A nanobody against a Bacteroidota ribonuclease inhibitor

The target was a ribonuclease inhibitor from Bacteroidota, possibly one domain of a larger protein. Its site was largely helical, with an acidic patch, a group of aromatic side chains and a border of loops. The binder was a nanobody of 117 residues, numbered here sequentially along the chain, as is the target. All structures and outcomes that follow are model predictions, untested by experiment.

Target sequence: MKINKETKALTIQGDLITDIHSFYQQINCLFMHQEDWRIGDSLDALEDLLYGNYGILKLHNGIELIWKNHQSSANALGLELTRNYYLKKIEPGSRFNKPFFKQQLAELEAGRGLTYFDKIVEIIRSHENVQLYLV

Starting nanobody: QVQLVESGGGLVQSGDSLRLSCTASGRTSSIFLMGWYRQAPGKRRELVADITLFGSTIYADSVKGRFTISRDNTKDTVYLQMNSLKPEDTAVYYCNAGSFDLDREYWGKGTQVTVSS

At the outset, the nanobody's Arg27 in CDR1 and Arg104 in CDR3 formed salt bridges to the acidic patch, which comprised target Asp44, Glu47 and Asp48. Binder residues from all three CDRs gathered around the target's Phe100. Each variant was made from the best design so far, called the template, and compared with it.

The first variant combined Ile58 to Asn in CDR2 with Phe100 to Trp in CDR3, and in silico it looked like a much better binder. The binder's Phe100 had packed against target Glu47 and Ile123. Tryptophan kept the backbone hydrogen bond to target Asp44 and lay against Leu43, Lys119, Glu122 and Ile123, suggesting that its larger ring filled the space better. Asn58 gave up the isoleucine's packing on target Phe100 and Gln103, while binder Ser29 and Ser56 gained hydrogen bonds to target His127 and Glu107, respectively. Neither mutation was tested alone, and both passed into the new template.

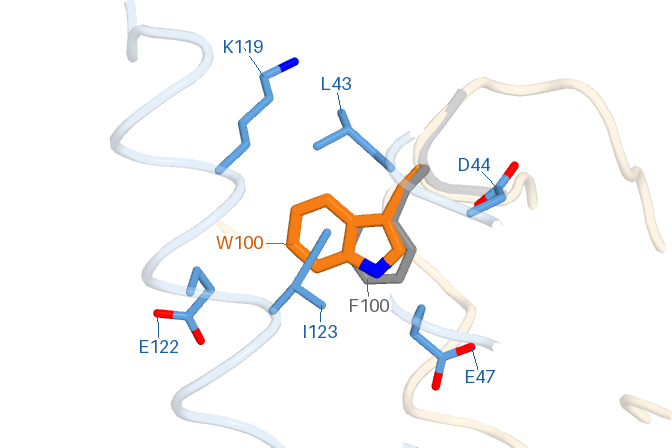
Binder Phe100 to Trp near target Leu43, Lys119, Glu122 and Ile123, with the old side chain gray, the new one orange and target residues blue. Throughout, dashed lines are the polar contacts of just the one model drawn; the text goes by what most predictions agree on, which may be fewer bonds.

With Arg27 to Phe in CDR1 and Ser56 to His in CDR2, predicted affinity fell below that of the template. Phenylalanine found no steady contact to replace the salt bridges to target Glu47 and Asp48. The pose shifted, and His56 lay by target Asp48, Tyr51, Asn53 and Tyr54, whereas the serine had bonded to Gln104 and Glu107. The loss of a positive charge facing the acidic patch may have loosened the original pose. The template was kept.

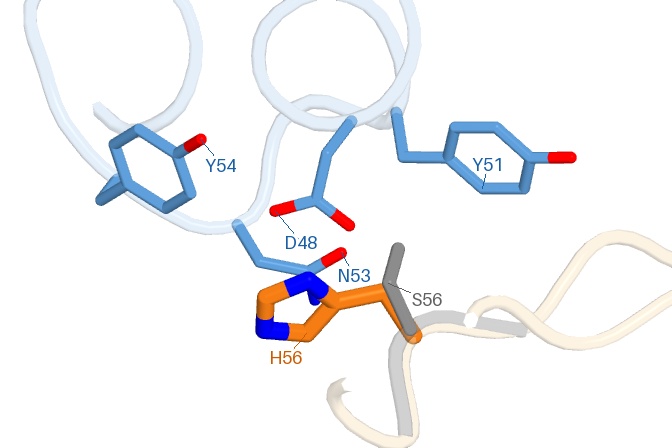
Ser56 to His near target Asp48, Tyr51, Asn53 and Tyr54, with the old binder laid onto the new pose.

The model indicated that Arg27 to Asp, together with Ser99 to Asn in CDR3, greatly weakened the interface. No reliable pose emerged, so new contacts could not be assigned. Aspartate would be expected to repel target Glu47 and Asp48, but the serine's hydrogen bond to target Asp44 was also at stake. Both mutations were dropped.

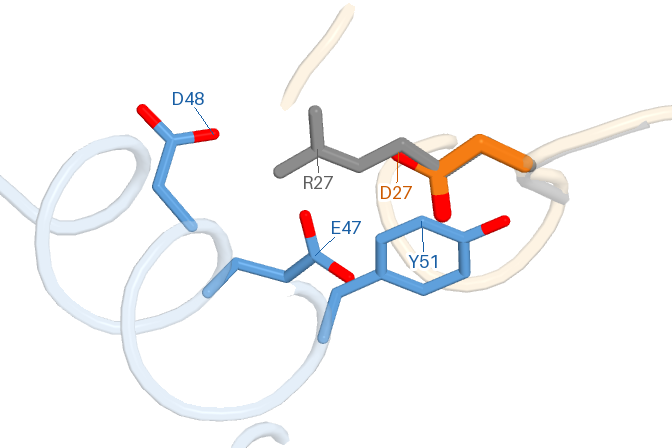
Arg27 to Asp near target Glu47, Asp48 and Tyr51, with the variant laid onto the earlier pose.

For Phe32 to Ile in CDR1, the predicted change in binding was a decrease. The phenylalanine had packed against target Phe100, whereas isoleucine only grazed Lys119, and binder Ser56 lost its bond to target Gln104. A short, branched side chain apparently could not stand in for the ring, and the template stood.

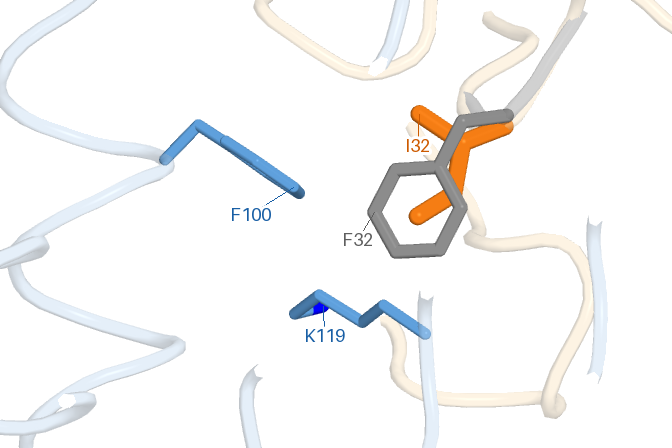
Phe32 to Ile beside target Phe100 and Lys119.

Asp103 to Glu and Glu105 to Gln, both in CDR3, had a neutral influence on computed binding. Glu103, like the aspartate, packed on target Phe96 and held a negative charge near Asp44, so lengthening it left any repulsion in place. Position 105 had no steady contact in either form. Neither mutation was adopted.

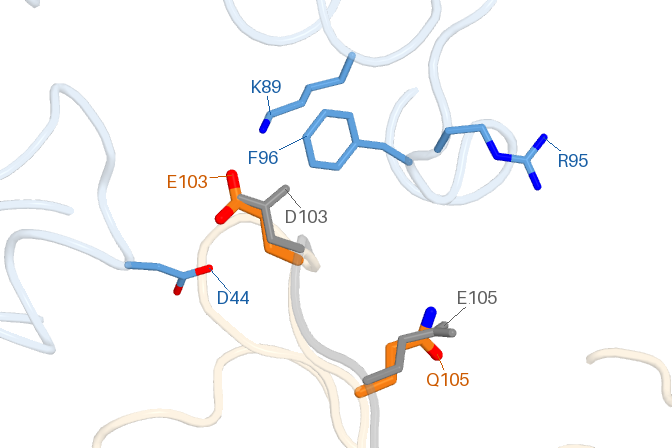
Asp103 to Glu and Glu105 to Gln, with target Asp44, Lys89, Arg95 and Phe96.

Leu33 to Ile in CDR1 was modelled next and appeared to impair binding. Both isomers packed on target Phe100, but binder Ser56 lost its bond to target Glu107, and binder Asp103 its packing on target Phe96. Branching close to the backbone may have disturbed the neighboring loops. Leucine was retained.

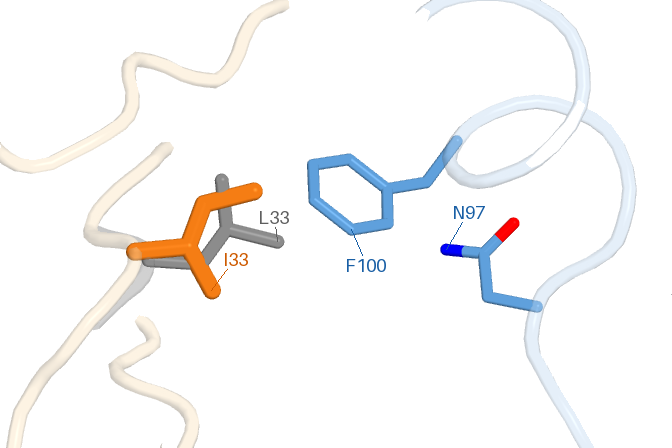
Leu33 to Ile beside target Asn97 and Phe100.

Examined in silico, Phe32 to Tyr looked about as good as the template. The ring still packed on target Phe100, and its hydroxyl added a hydrogen bond to Lys119. Such bonds often yield little because they replace bonds to water. The template was unchanged.

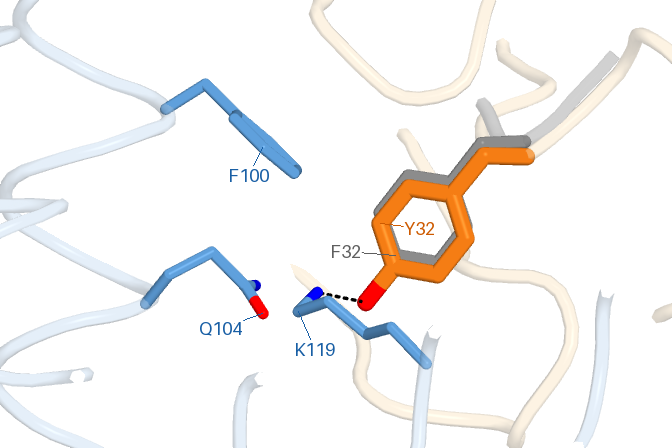
Phe32 to Tyr with target Phe100, Gln104 and Lys119.

For the variant carrying Ser56 to Tyr and Ser99 to Gly, predicted affinity fell sharply. Tyr56 exchanged the serine's hydrogen bonds to target Gln104 and Glu107 for packing on Glu107 and Arg112 and a bond to the Arg112 backbone. Gly99 lost the hydrogen bond to target Asp44, and binder Asp101 ceased to pack on that residue. A looser CDR3, excess bulk at position 56, or both could have been responsible. The pair was discarded.

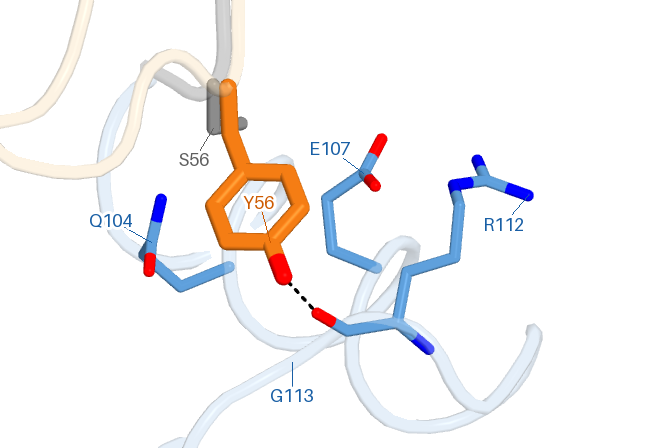
Ser56 to Tyr among target Gln104, Glu107, Arg112 and Gly113.

According to the model, Ser56 to Lys on its own weakened the interface. Although lysine might have paired with target Glu107, it merely brushed Arg112, a residue of like charge, and the serine's hydrogen bonds were lost. A long, positive side chain seemed ill suited here, and serine stayed.

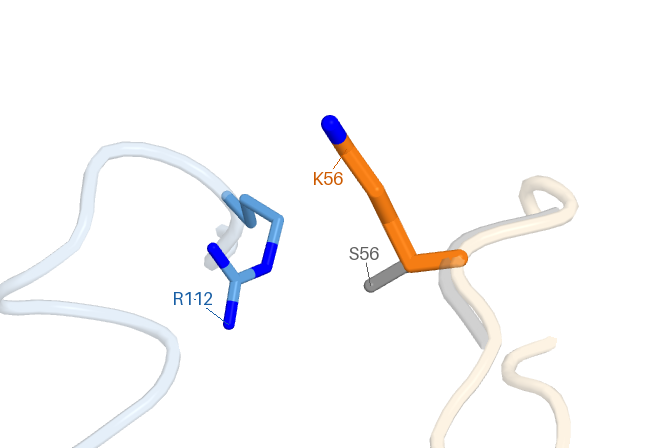
Ser56 to Lys near target Arg112, with the old binder laid onto the new pose.

Phe54 to Leu in CDR2 brought a decrease in predicted binding. The ring had covered target Leu114 and Glu122, while leucine reached only Leu114. A new salt bridge from binder Asp103 to target Lys89 apparently did not compensate, and the mutation was set aside.

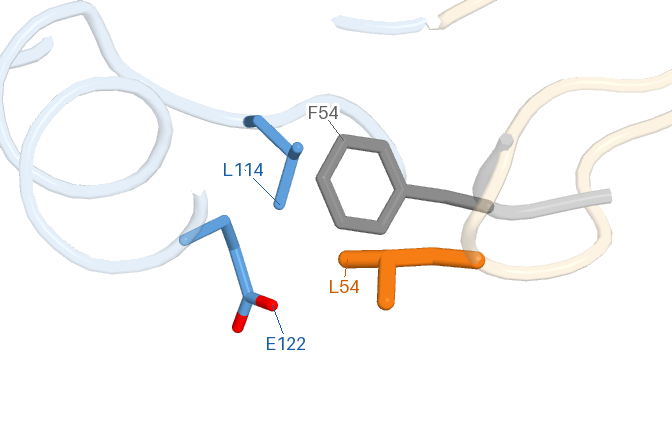
Phe54 to Leu beside target Leu114 and Glu122.

Ser29 to Ala in CDR1, combined with Arg104 to Tyr in CDR3, disfavored binding in the model. Alanine lacked the hydroxyl that had bonded to target Glu47 and His127. Tyr104 packed on target Asp44 but could not replace the salt bridge to Asp48. Each mutation removed a polar partner of the acidic patch, so either could explain the decline. Neither was kept.

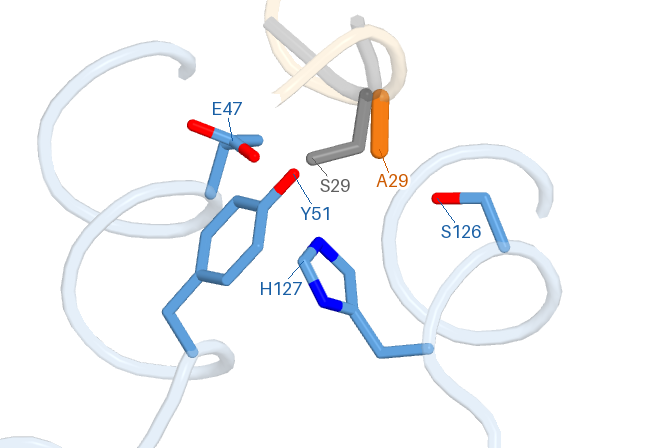
Ser29 to Ala near target Glu47, Tyr51, Ser126 and His127.

When Leu33 to Asn was modelled, it appeared to enhance binding. Asparagine packed on target Phe100 as leucine had, and binder Asn58 gained packing on target Gln103. These contacts hardly explain the gain, although a compact amide may have fitted more easily than either leucine or isoleucine. This variant became the template.

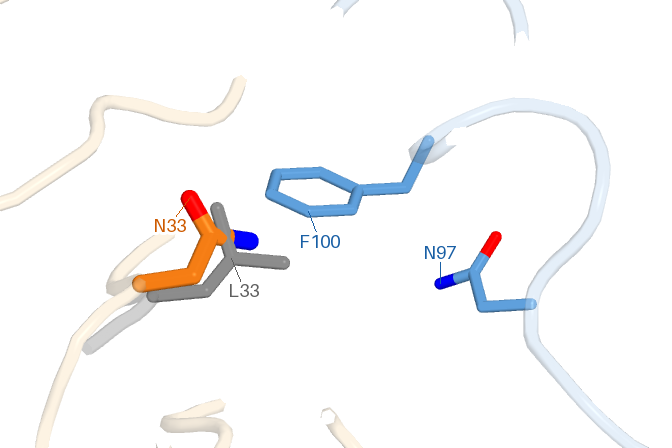
Leu33 to Asn beside target Asn97 and Phe100.

The next variant joined Phe32 to Tyr, Phe54 to Val, Ser56 to Val and, in CDR3, Leu102 to Gly, and in silico it looked like an improvement. Tyr32 again packed on target Phe100 and bonded to Lys119. Val54 touched only target Leu114, and Val56 packed on Glu107 in place of the serine's hydrogen bonds. Gly102 gave up the leucine's packing on target Phe100 and Phe101. Nearby, binder Asp101 gained packing on target Ser42 and Tyr85, and a backbone bond to target Asp44 appeared at binder Asp103 as one from Asp101 disappeared.

Glycine may have let CDR3 settle differently, but no single mutation could be credited. Tyr32 alone had been neutral, and losing the Glu122 contact at position 54 had earlier accompanied a decline. All four entered the template.

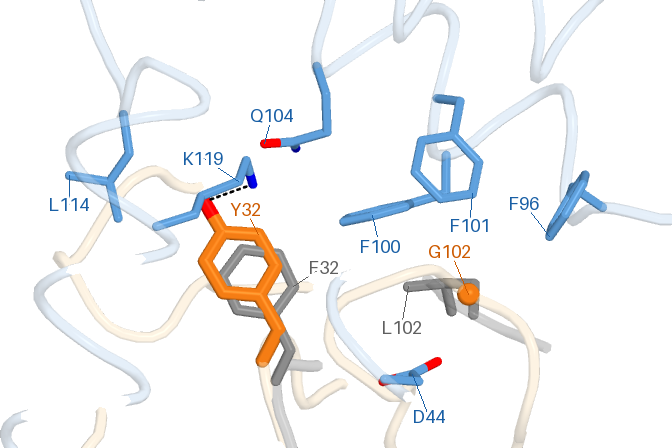
Phe32 to Tyr and Leu102 to Gly, with target Asp44, Phe96, Phe100, Phe101 and Lys119.

With Leu53 to Val in CDR2, predicted affinity stayed about level. Leucine had only skimmed target Glu122, and valine made no steady contact, as expected of a peripheral position. Binder Tyr32 switched its hydrogen bond from target Lys119 to Gln104, and binder Asn33 and Thr52 slipped off target Phe100, at little net cost. The template was retained.

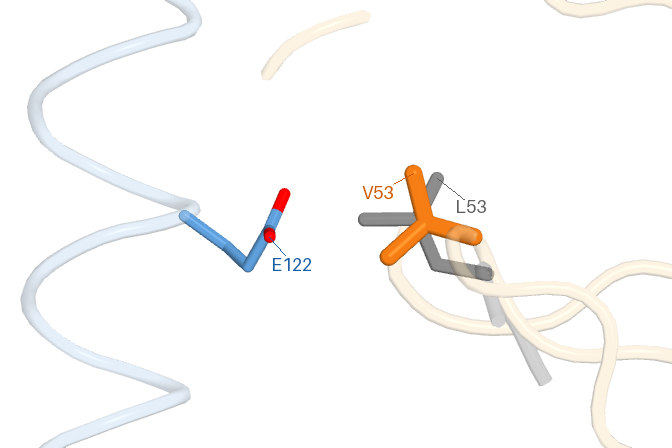
Leu53 to Val near target Glu122.

The model suggested that Asn58 to Arg with Asp101 to Thr in CDR3 left the interface about as strong as before. Arg58 packed on target Gln103, as asparagine had. Asp101 had engaged target Ser42, Leu43, Asp44 and Tyr85 and formed a salt bridge with Lys89, whereas threonine bonded to and packed on Asp44 alone. Removing a negative charge near Asp44 may have offset the losses, though the contacts do not settle this. The pair was not carried forward.

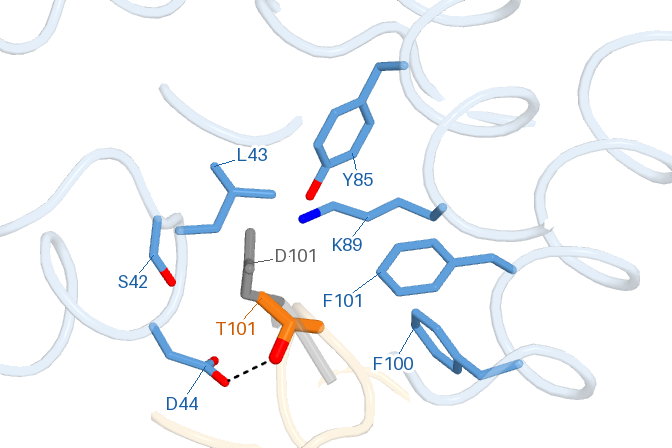
Asp101 to Thr among target Ser42, Leu43, Asp44, Tyr85 and Lys89.

For Tyr32 to Thr with Val54 to Met, the computed effect was a decrease in binding. Threonine lost both the packing on target Phe100 and the bond to Lys119, while methionine, like valine, touched only Leu114. The result echoed that of isoleucine at position 32 and pointed to the missing ring, although methionine may have contributed. Both mutations were dropped.

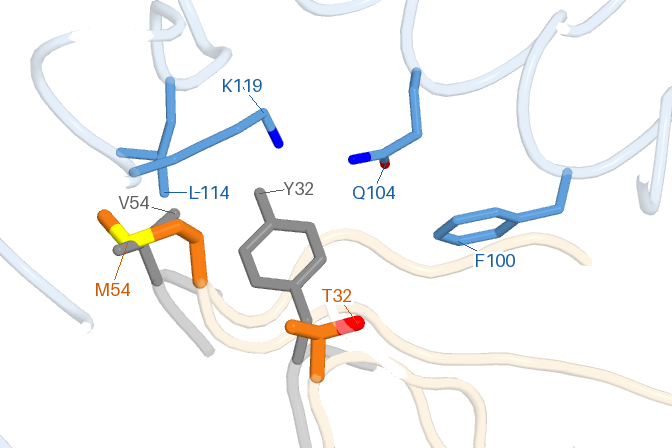
Tyr32 to Thr and Val54 to Met, with target Phe100, Gln104, Leu114 and Lys119.

The best design overall therefore carried Tyr32, Asn33, Val54, Val56, Asn58, Trp100 and Gly102. It was predicted to bind far better than the starting nanobody, with a confidently modelled interface.

Final nanobody: QVQLVESGGGLVQSGDSLRLSCTASGRTSSIYNMGWYRQAPGKRRELVADITLVGVTNYADSVKGRFTISRDNTKDTVYLQMNSLKPEDTAVYYCNAGSWDGDREYWGKGTQVTVSS

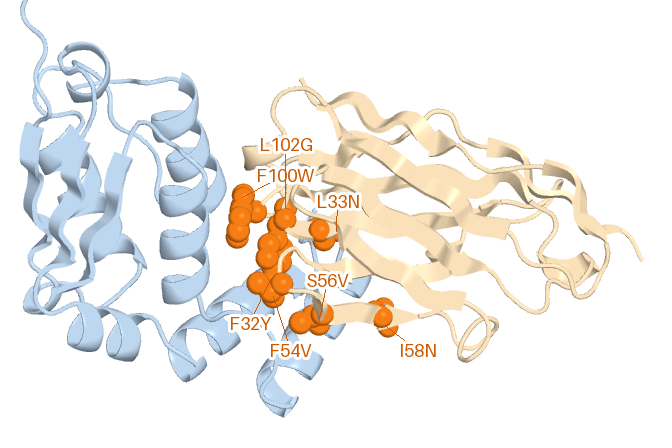
The final complex, with the target pale blue, the binder pale orange and side chains that differ from the start as orange spheres.

The predictions favored a binder that met the target's acidic patch with positive charges and hydroxyls: Arg27 against Glu47 and Asp48, Arg104 against Asp48, Ser29 against Glu47 and His127, and Ser99 against Asp44. Every variant that replaced one of these fared worse, although each carried a second mutation. They also favored an aromatic ring at binder position 32 against target Phe100, with asparagine beside it at 33. Tryptophan at binder position 100, against target Lys119, Glu122 and Ile123, accompanied the largest gain.

Small side chains suited binder position 56, near target Glu107, while valine at 54 and glycine at 102 were supported only in combination. Positions 53, 58, 101, 103 and 105 tolerated the later substitutions tried there. The predictions argued against losing the positive charge at 27 or the ring at 32, against isoleucine at 33 or leucine alone at 54, and against long or bulky residues at 56.